The target is a PRC-barrel domain-containing protein from Methanosarcina: MSKEFAKNLFNKQVMATDGTEIGTLSNVVVEIKGGNIIDMVVAPNVNLDTSRYRKADNFILIPFDSVSAIKDYIIIDKMKAKTS

The starting binder is a nanobody: QVQLQESGGGLVQAGGSLRLSCTTSGFTSSIGAISWFRQAPGEEREFVGAIKTKSGSTDYADSVKGRFTISRDNAKNTFYLQMNSLKTEDTAVYYCAAMKPFAGGNIDAYLLDYWGQGTQVTVSS

A model of the two together, with the target as the first chain:
Amino acid sequence: MSKEFAKNLFNKQVMATDGTEIGTLSNVVVEIKGGNIIDMVVAPNVNLDTSRYRKADNFILIPFDSVSAIKDYIIIDKMKAKTS
Amino acid sequence: QVQLQESGGGLVQAGGSLRLSCTTSGFTSSIGAISWFRQAPGEEREFVGAIKTKSGSTDYADSVKGRFTISRDNAKNTFYLQMNSLKTEDTAVYYCAAMKPFAGGNIDAYLLDYWGQGTQVTVSS
Repeated sequence: MSKEFAKNLFNKQVMATDGTEIGTLSNVVVEIKGGNIIDMVVAPNVNLDTSRYRKADNFILIPFDSVSAIKDYIIIDKMKAKTS
Repeated sequence: QVQLQESGGGLVQAGGSLRLSCTTSGFTSSIGAISWFRQAPGEEREFVGAIKTKSGSTDYADSVKGRFTISRDNAKNTFYLQMNSLKTEDTAVYYCAAMKPFAGGNIDAYLLDYWGQGTQVTVSS
């Protein structure tokens, strides 16, 4: 279960609730105190307008609070994922 | 490539003790912390505790404080989770994870690079 769980986190596709394809999960940012996932590090799809997302190098940072479901895809609420 | 392997899981009576091991291998110089998580059937994976690899500083979930202790073998790439005063609620698969410091502005933020395969702990009443 552990390897399948880790594989299920890495390289999952990220989509918005409205069907927008966001990108691919590359990593997560974890706060050491409490062990909470703070952000997802996402490689954005080439067609995605990233102007409203927080960025780190060539990735966008999407707060984990924006996740509405994790199944075959990670489903996010775009309004929660964007800045301001 | 870093690899992690948990061991030491098993069946133990409530009130008993168990020590889990997390053996690390590969290129481990970039690891900044080792953390333990657990997952009971049908539940989300829960943080148990962590140890910073350089300082040895530890942090624990409130549910295990005073009962669980994380330590490191100075001569080996092995980390331990000592679990005392076990309760049936501690029944879960326990995972260790290797974490690299994240330079994104938060002092205590880490990237979660690698997980172990997990080891089952079952606490019987």

The site centers on the target strand N27–E31, the loop I32–G34 after it, and nearby F5, A6 and F10. The nanobody's CDR3 loop pairs with this strand through backbone hydrogen bonds, flanked by CDR2 and framework residues.

Numbering is sequential along each chain rather than by an antibody scheme, and residues are the binder's unless marked as the target's. All structures and binding changes here are computed, not measured. Each round starts from the parent sequence, the best design so far.

## Round 1: Position 110

Problem: What does Y110→W do in CDR3?

Solution: Predicted affinity decreases. Y110 forms a backbone hydrogen bond with target V30 and rests against target I32. Tryptophan may fit poorly here, but the variant cannot be placed reliably.

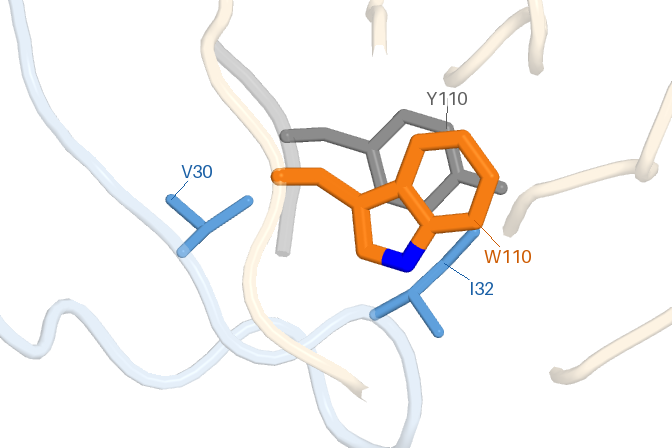
Y110→W near target V30 and I32, with the old side chain gray, the new one orange and target residues blue. In every panel, a dashed line is a polar contact in that particular model; the text counts only contacts that most of the models share.

## Round 2: Valine at 110

Problem: How does the smaller Y110→V compare?

Solution: It is also disfavored by the calculation, with no dependable structure. Valine may cover target I32 less well, suggesting that shape matters as well as hydrophobicity.

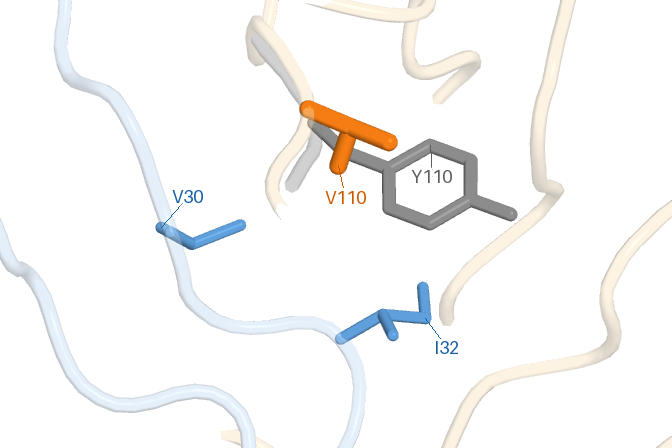
Y110→V beside target V30 and I32.

## Round 3: Positions 108 and 110

Problem: What happens when D108→M accompanies Y110→E?

Solution: Predicted affinity falls sharply. Both original CDR3 residues touch target I32 and bond to the target's backbone. Putting glutamate against isoleucine could be costly, but the new geometry is uncertain and neither replacement is isolated.

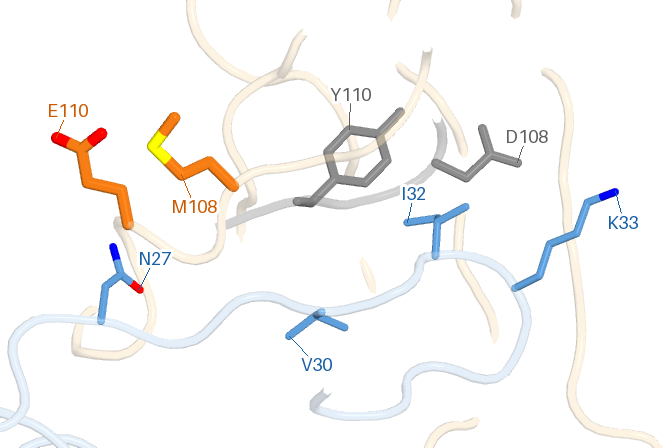
D108→M and Y110→E overlaid on the parent pose, near target V30, I32 and K33.

## Round 4: Position 109

Problem: What is the effect of A109→I in CDR3?

Solution: It is predicted to impair binding. Alanine only grazes target V29 and V30. Branching close to the backbone may be awkward here, though no reliable pose confirms it.

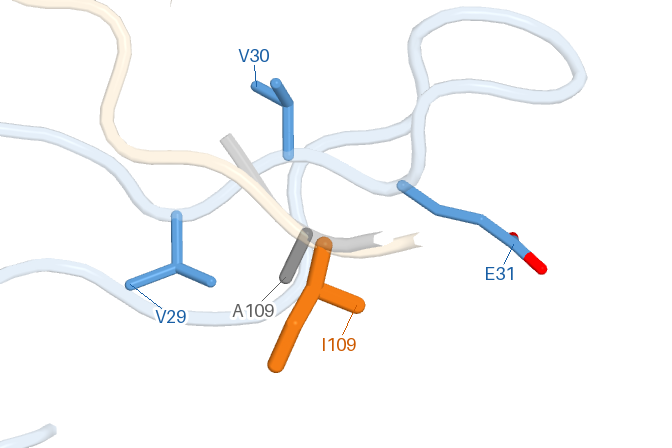
A109→I with target V29, V30 and E31.

## Round 5: Position 112

Problem: How does CDR3 respond to L112→E?

Solution: The variant is expected to be a much weaker binder. L112 lies against target V28 and V30, bonding to the former's backbone. Glutamate's placement is unresolved, but burying a charge among valines is probably expensive.

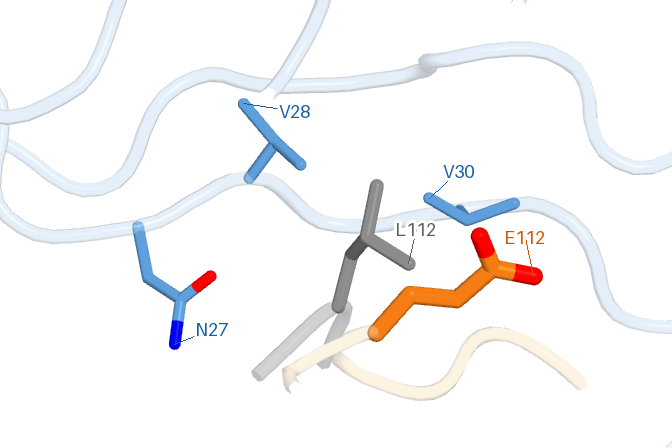
L112→E near target N27, V28 and V30.

## Round 6: Arginine at 112

Problem: What about the opposite charge, L112→R?

Solution: The predicted effect is negative, though less severe, and the pose is again uncertain. With both charges disfavored, the patch at target V28 and V30 seems to prefer a nonpolar partner.

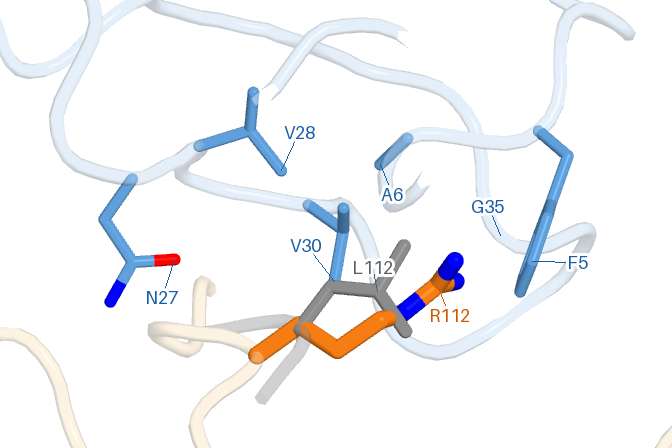
L112→R among target F5, A6, V28 and V30.

## Round 7: Position 99

Problem: What does M99→V do in CDR3?

Solution: Predicted affinity decreases. Methionine reaches target V30 and I32. Valine may be too short to do so, although the model offers no trustworthy arrangement to check.

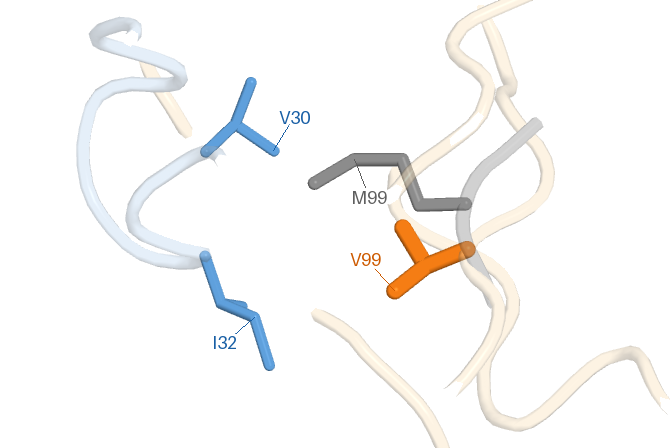
M99→V with target V30 and I32.

## Round 8: Tryptophan at 99

Problem: How does the larger M99→W fare?

Solution: Predicted binding is essentially unchanged, so M99 stays. Tryptophan keeps methionine's partners and adds target F5 and V28. Losses elsewhere, including L112's packing against target V28 and D113's hydrogen bond to target N27, may offset the gains.

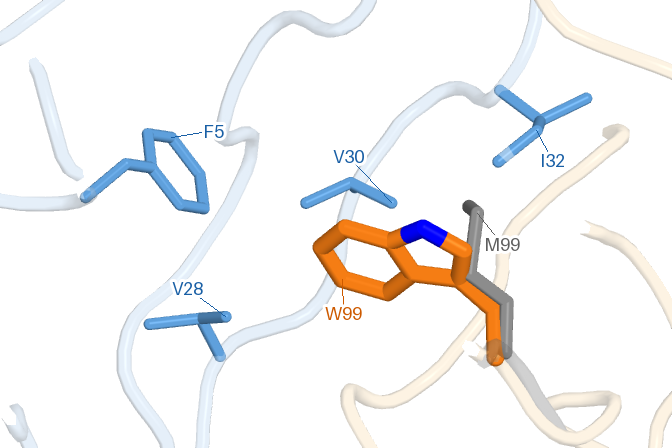
M99→W among target F5, V28, V30 and I32.

## Round 9: Tyrosine at 109

Problem: What follows from A109→Y?

Solution: Predicted affinity increases, and Y109 enters the parent sequence. Where alanine hardly touched, tyrosine makes a backbone hydrogen bond with target V30 and leans on target I32. That was Y110's role, so the modelled loop appears to slip by one residue. Better coverage may outweigh the hydrogen bonds lost from D59 and D113.

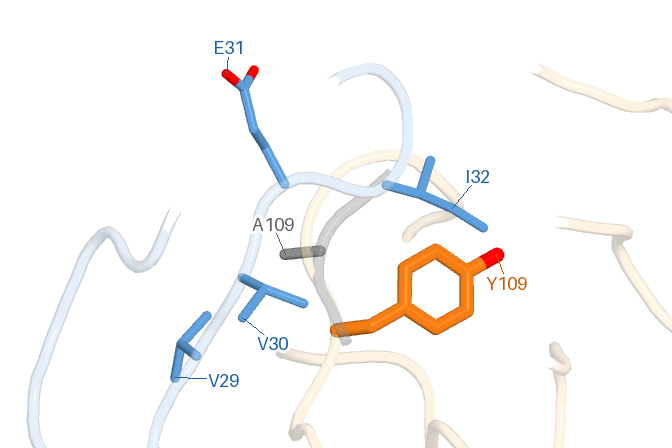
A109→Y along target V29, V30, E31 and I32.

## Round 10: Positions 50 and 109

Problem: How does A50→V in CDR2 combine with Y109→W?

Solution: The calculation disfavors the pair. Position 50 still touches target I32, while W109 trades tyrosine's backbone bond and packing for contact with target V29, E31 and I38. Either replacement could be responsible.

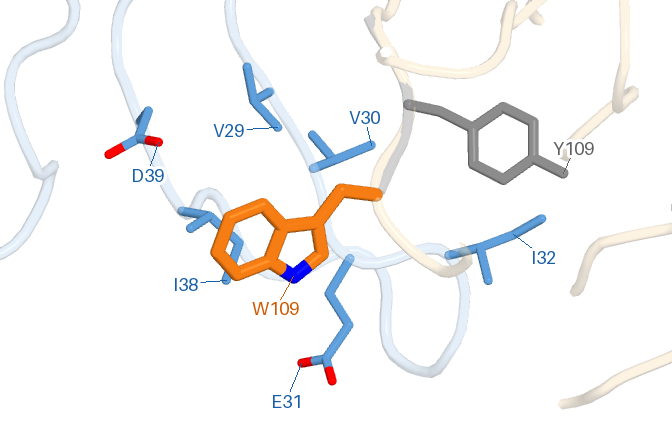
Y109→W near target V29, E31, I32 and I38.

## Round 11: Position 111

Problem: What does L111→P do in CDR3?

Solution: It is predicted to impair binding severely. In this parent, L111 both touches target V28 and hydrogen-bonds to its backbone. Proline lacks an amide hydrogen and restricts the chain, so it probably disrupts strand pairing, though its pose is unresolved.

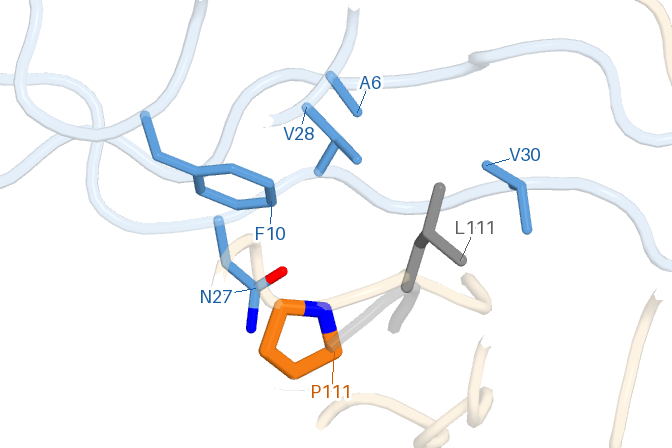
L111→P overlaid on the parent pose, near target N27, V28 and V30.

## Round 12: Methionine at 110

Problem: With Y109 present, how does Y110→M fare?

Solution: A weaker binder is expected. Y110 now covers target N27, V29 and V41, whereas methionine reaches only the first. The broad ring seems better at spanning the two valines.

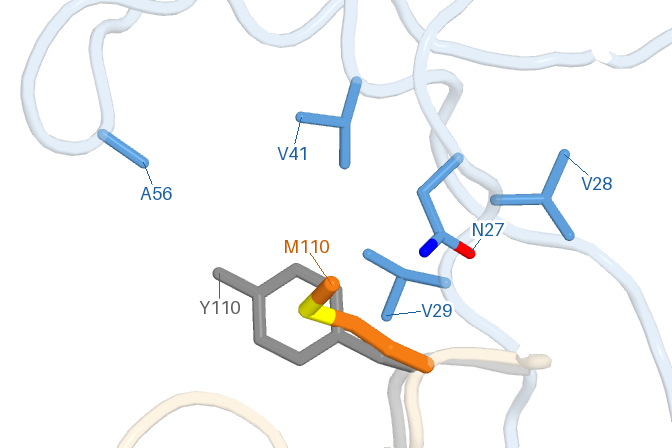
Y110→M with target N27, V29 and V41.

## Round 13: Lysine at 110

Problem: And what of Y110→K?

Solution: The predicted effect is strongly negative. No credible pose emerges, but exchanging a ring for a charge beside target V29 and V41 plausibly sacrifices hydrophobic packing.

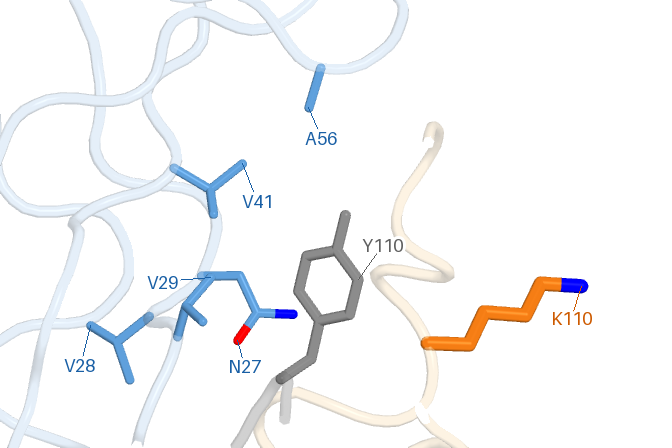
Y110→K overlaid on the parent pose, near target N27, V29 and V41.

## Round 14: Positions 59 and 113

Problem: What do D59→Y in CDR2 and D113→F in CDR3 do together?

Solution: They are predicted to improve binding, and both are carried forward. Position 59 stays against target K33, while 113 leaves target F10 and merely brushes target N27. L112 gains contact with target F10 and recovers its backbone bond with target V28, suggesting that the loop slides back. This round cannot divide the credit.

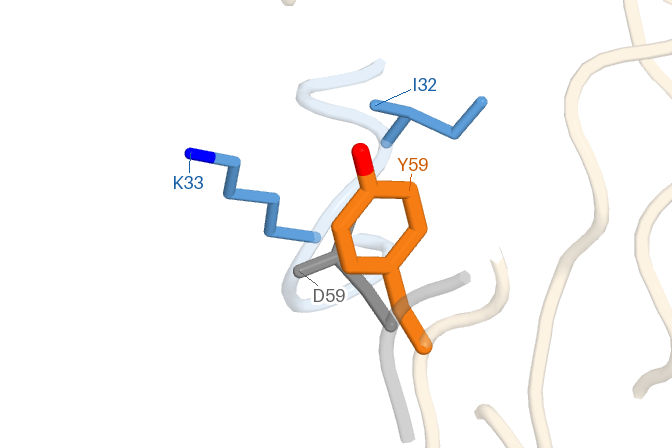
D59→Y beside target I32 and K33.

## Round 15: Positions 109 and 110

Problem: What happens with Y109→L plus Y110→F?

Solution: Predicted affinity holds about level, and the parent sequence keeps both tyrosines. Y109 now contacts target V29, E31 and I38, and leucine retains the first two. F110 preserves tyrosine's backbone bond to target V30 and its packing against target I32, so that hydroxyl looks dispensable.

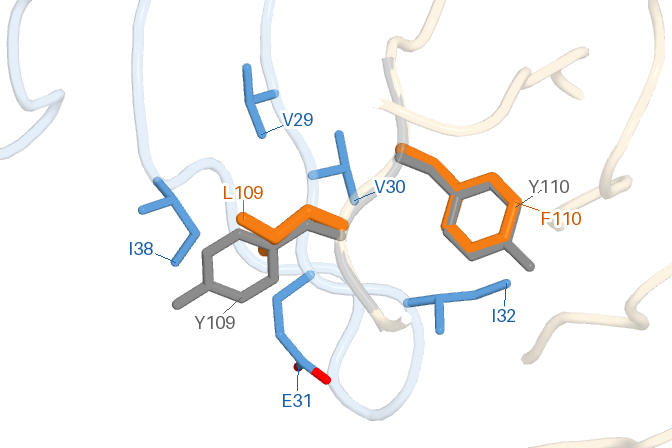
Y109→L and Y110→F along target V29–I32 and I38.

## Round 16: Phenylalanine at 112

Problem: How does L112→F compare with its parent?

Solution: It is favored by the calculation and is kept. Leucine touches target F10, V28 and V30, and phenylalanine extends this to target F5 and A6. The hydrogen bond shifts from target V28 to target N27. The larger ring appears to fill this hydrophobic patch more completely.

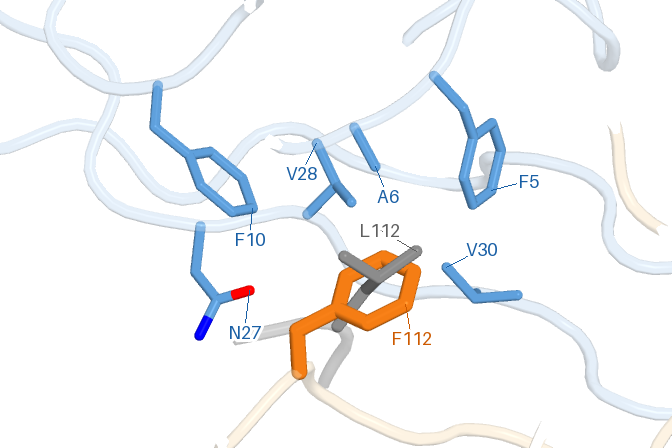
L112→F among target F5, A6, F10, V28 and V30.

## Round 17: Positions 109 and 112

Problem: What results from Y109→A with F112→L?

Solution: Predicted affinity decreases. Alanine only skims target V29 and I38, where tyrosine sat firmly. Leucine hydrogen-bonds to the target strand but loses phenylalanine's packing. Both losses may contribute, consistent with rounds 9 and 16.

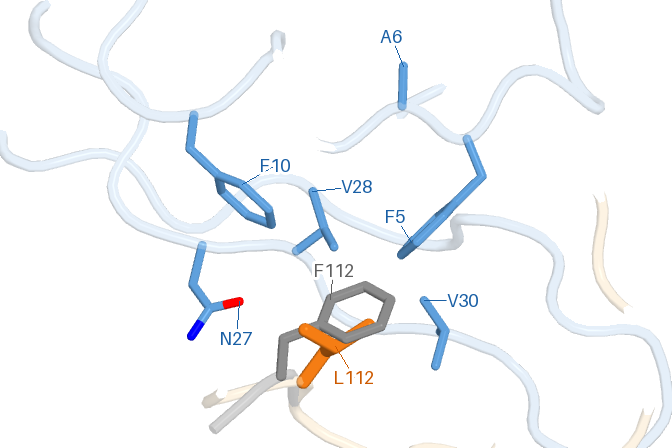
F112→L near target F5, A6, F10, V28 and V30.

## Round 18: Position 59

Problem: What does Y59→D do alone?

Solution: The variant is expected to be a weaker binder, so Y59 stays. Aspartate still touches target K33 and adds a hydrogen bond to the backbone of target G34, but loses target I32. The ring's packing seems worth more than that bond. F113's own contribution remains unknown.

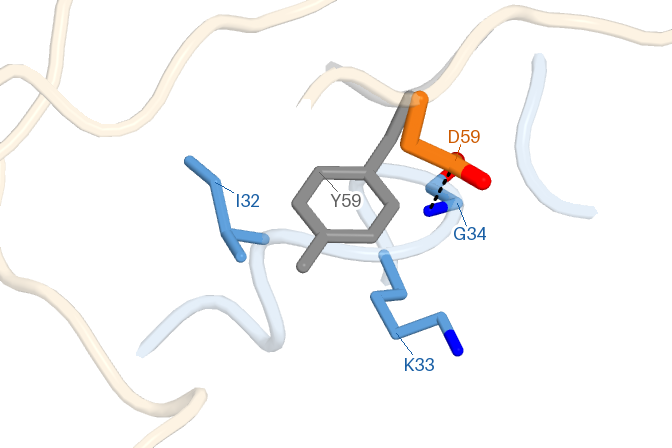
Y59→D with target I32, K33 and G34.

## The overall best design

The best design carries D59→Y, A109→Y, L112→F and D113→F. It is predicted to bind far better than the start, with moderate confidence in its modelled interface.

Its sequence is: QVQLQESGGGLVQAGGSLRLSCTTSGFTSSIGAISWFRQAPGEEREFVGAIKTKSGSTYYADSVKGRFTISRDNAKNTFYLQMNSLKTEDTAVYYCAAMKPFAGGNIDYYLFFYWGQGTQVTVSS

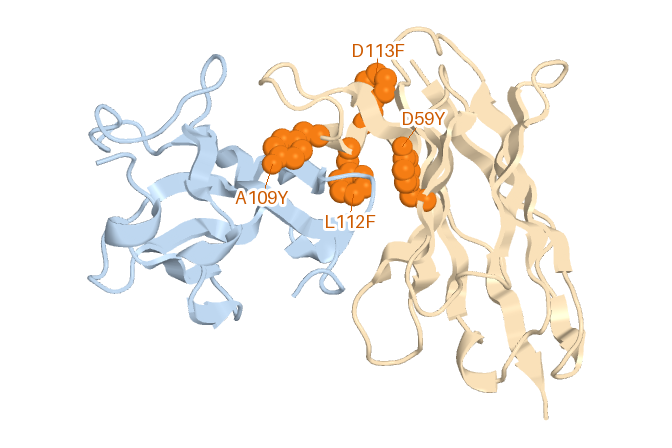
The final complex, with the target pale blue, the binder pale orange and side chains that differ from the start as orange spheres.

## What this target wants

The predictions favor a CDR3 whose backbone pairs with target N27–I32 through positions 108, 110 and 112, while large side chains cover the nonpolar surface around it. They prefer phenylalanine at 112 for the patch formed by target F5, A6, F10, V28 and V30, and tyrosine at 59 against target I32 and K33.

Tyrosines suit 109 and 110, although leucine at 109 paired with phenylalanine at 110 does about as well. Position 99 appears to need the reach of methionine or tryptophan.

The calculations disfavor charge at 110 or 112, proline at 111, isoleucine at 109 and valine at 99. Hydrophobicity alone is not enough at 110, where tryptophan, valine and methionine all fall behind tyrosine.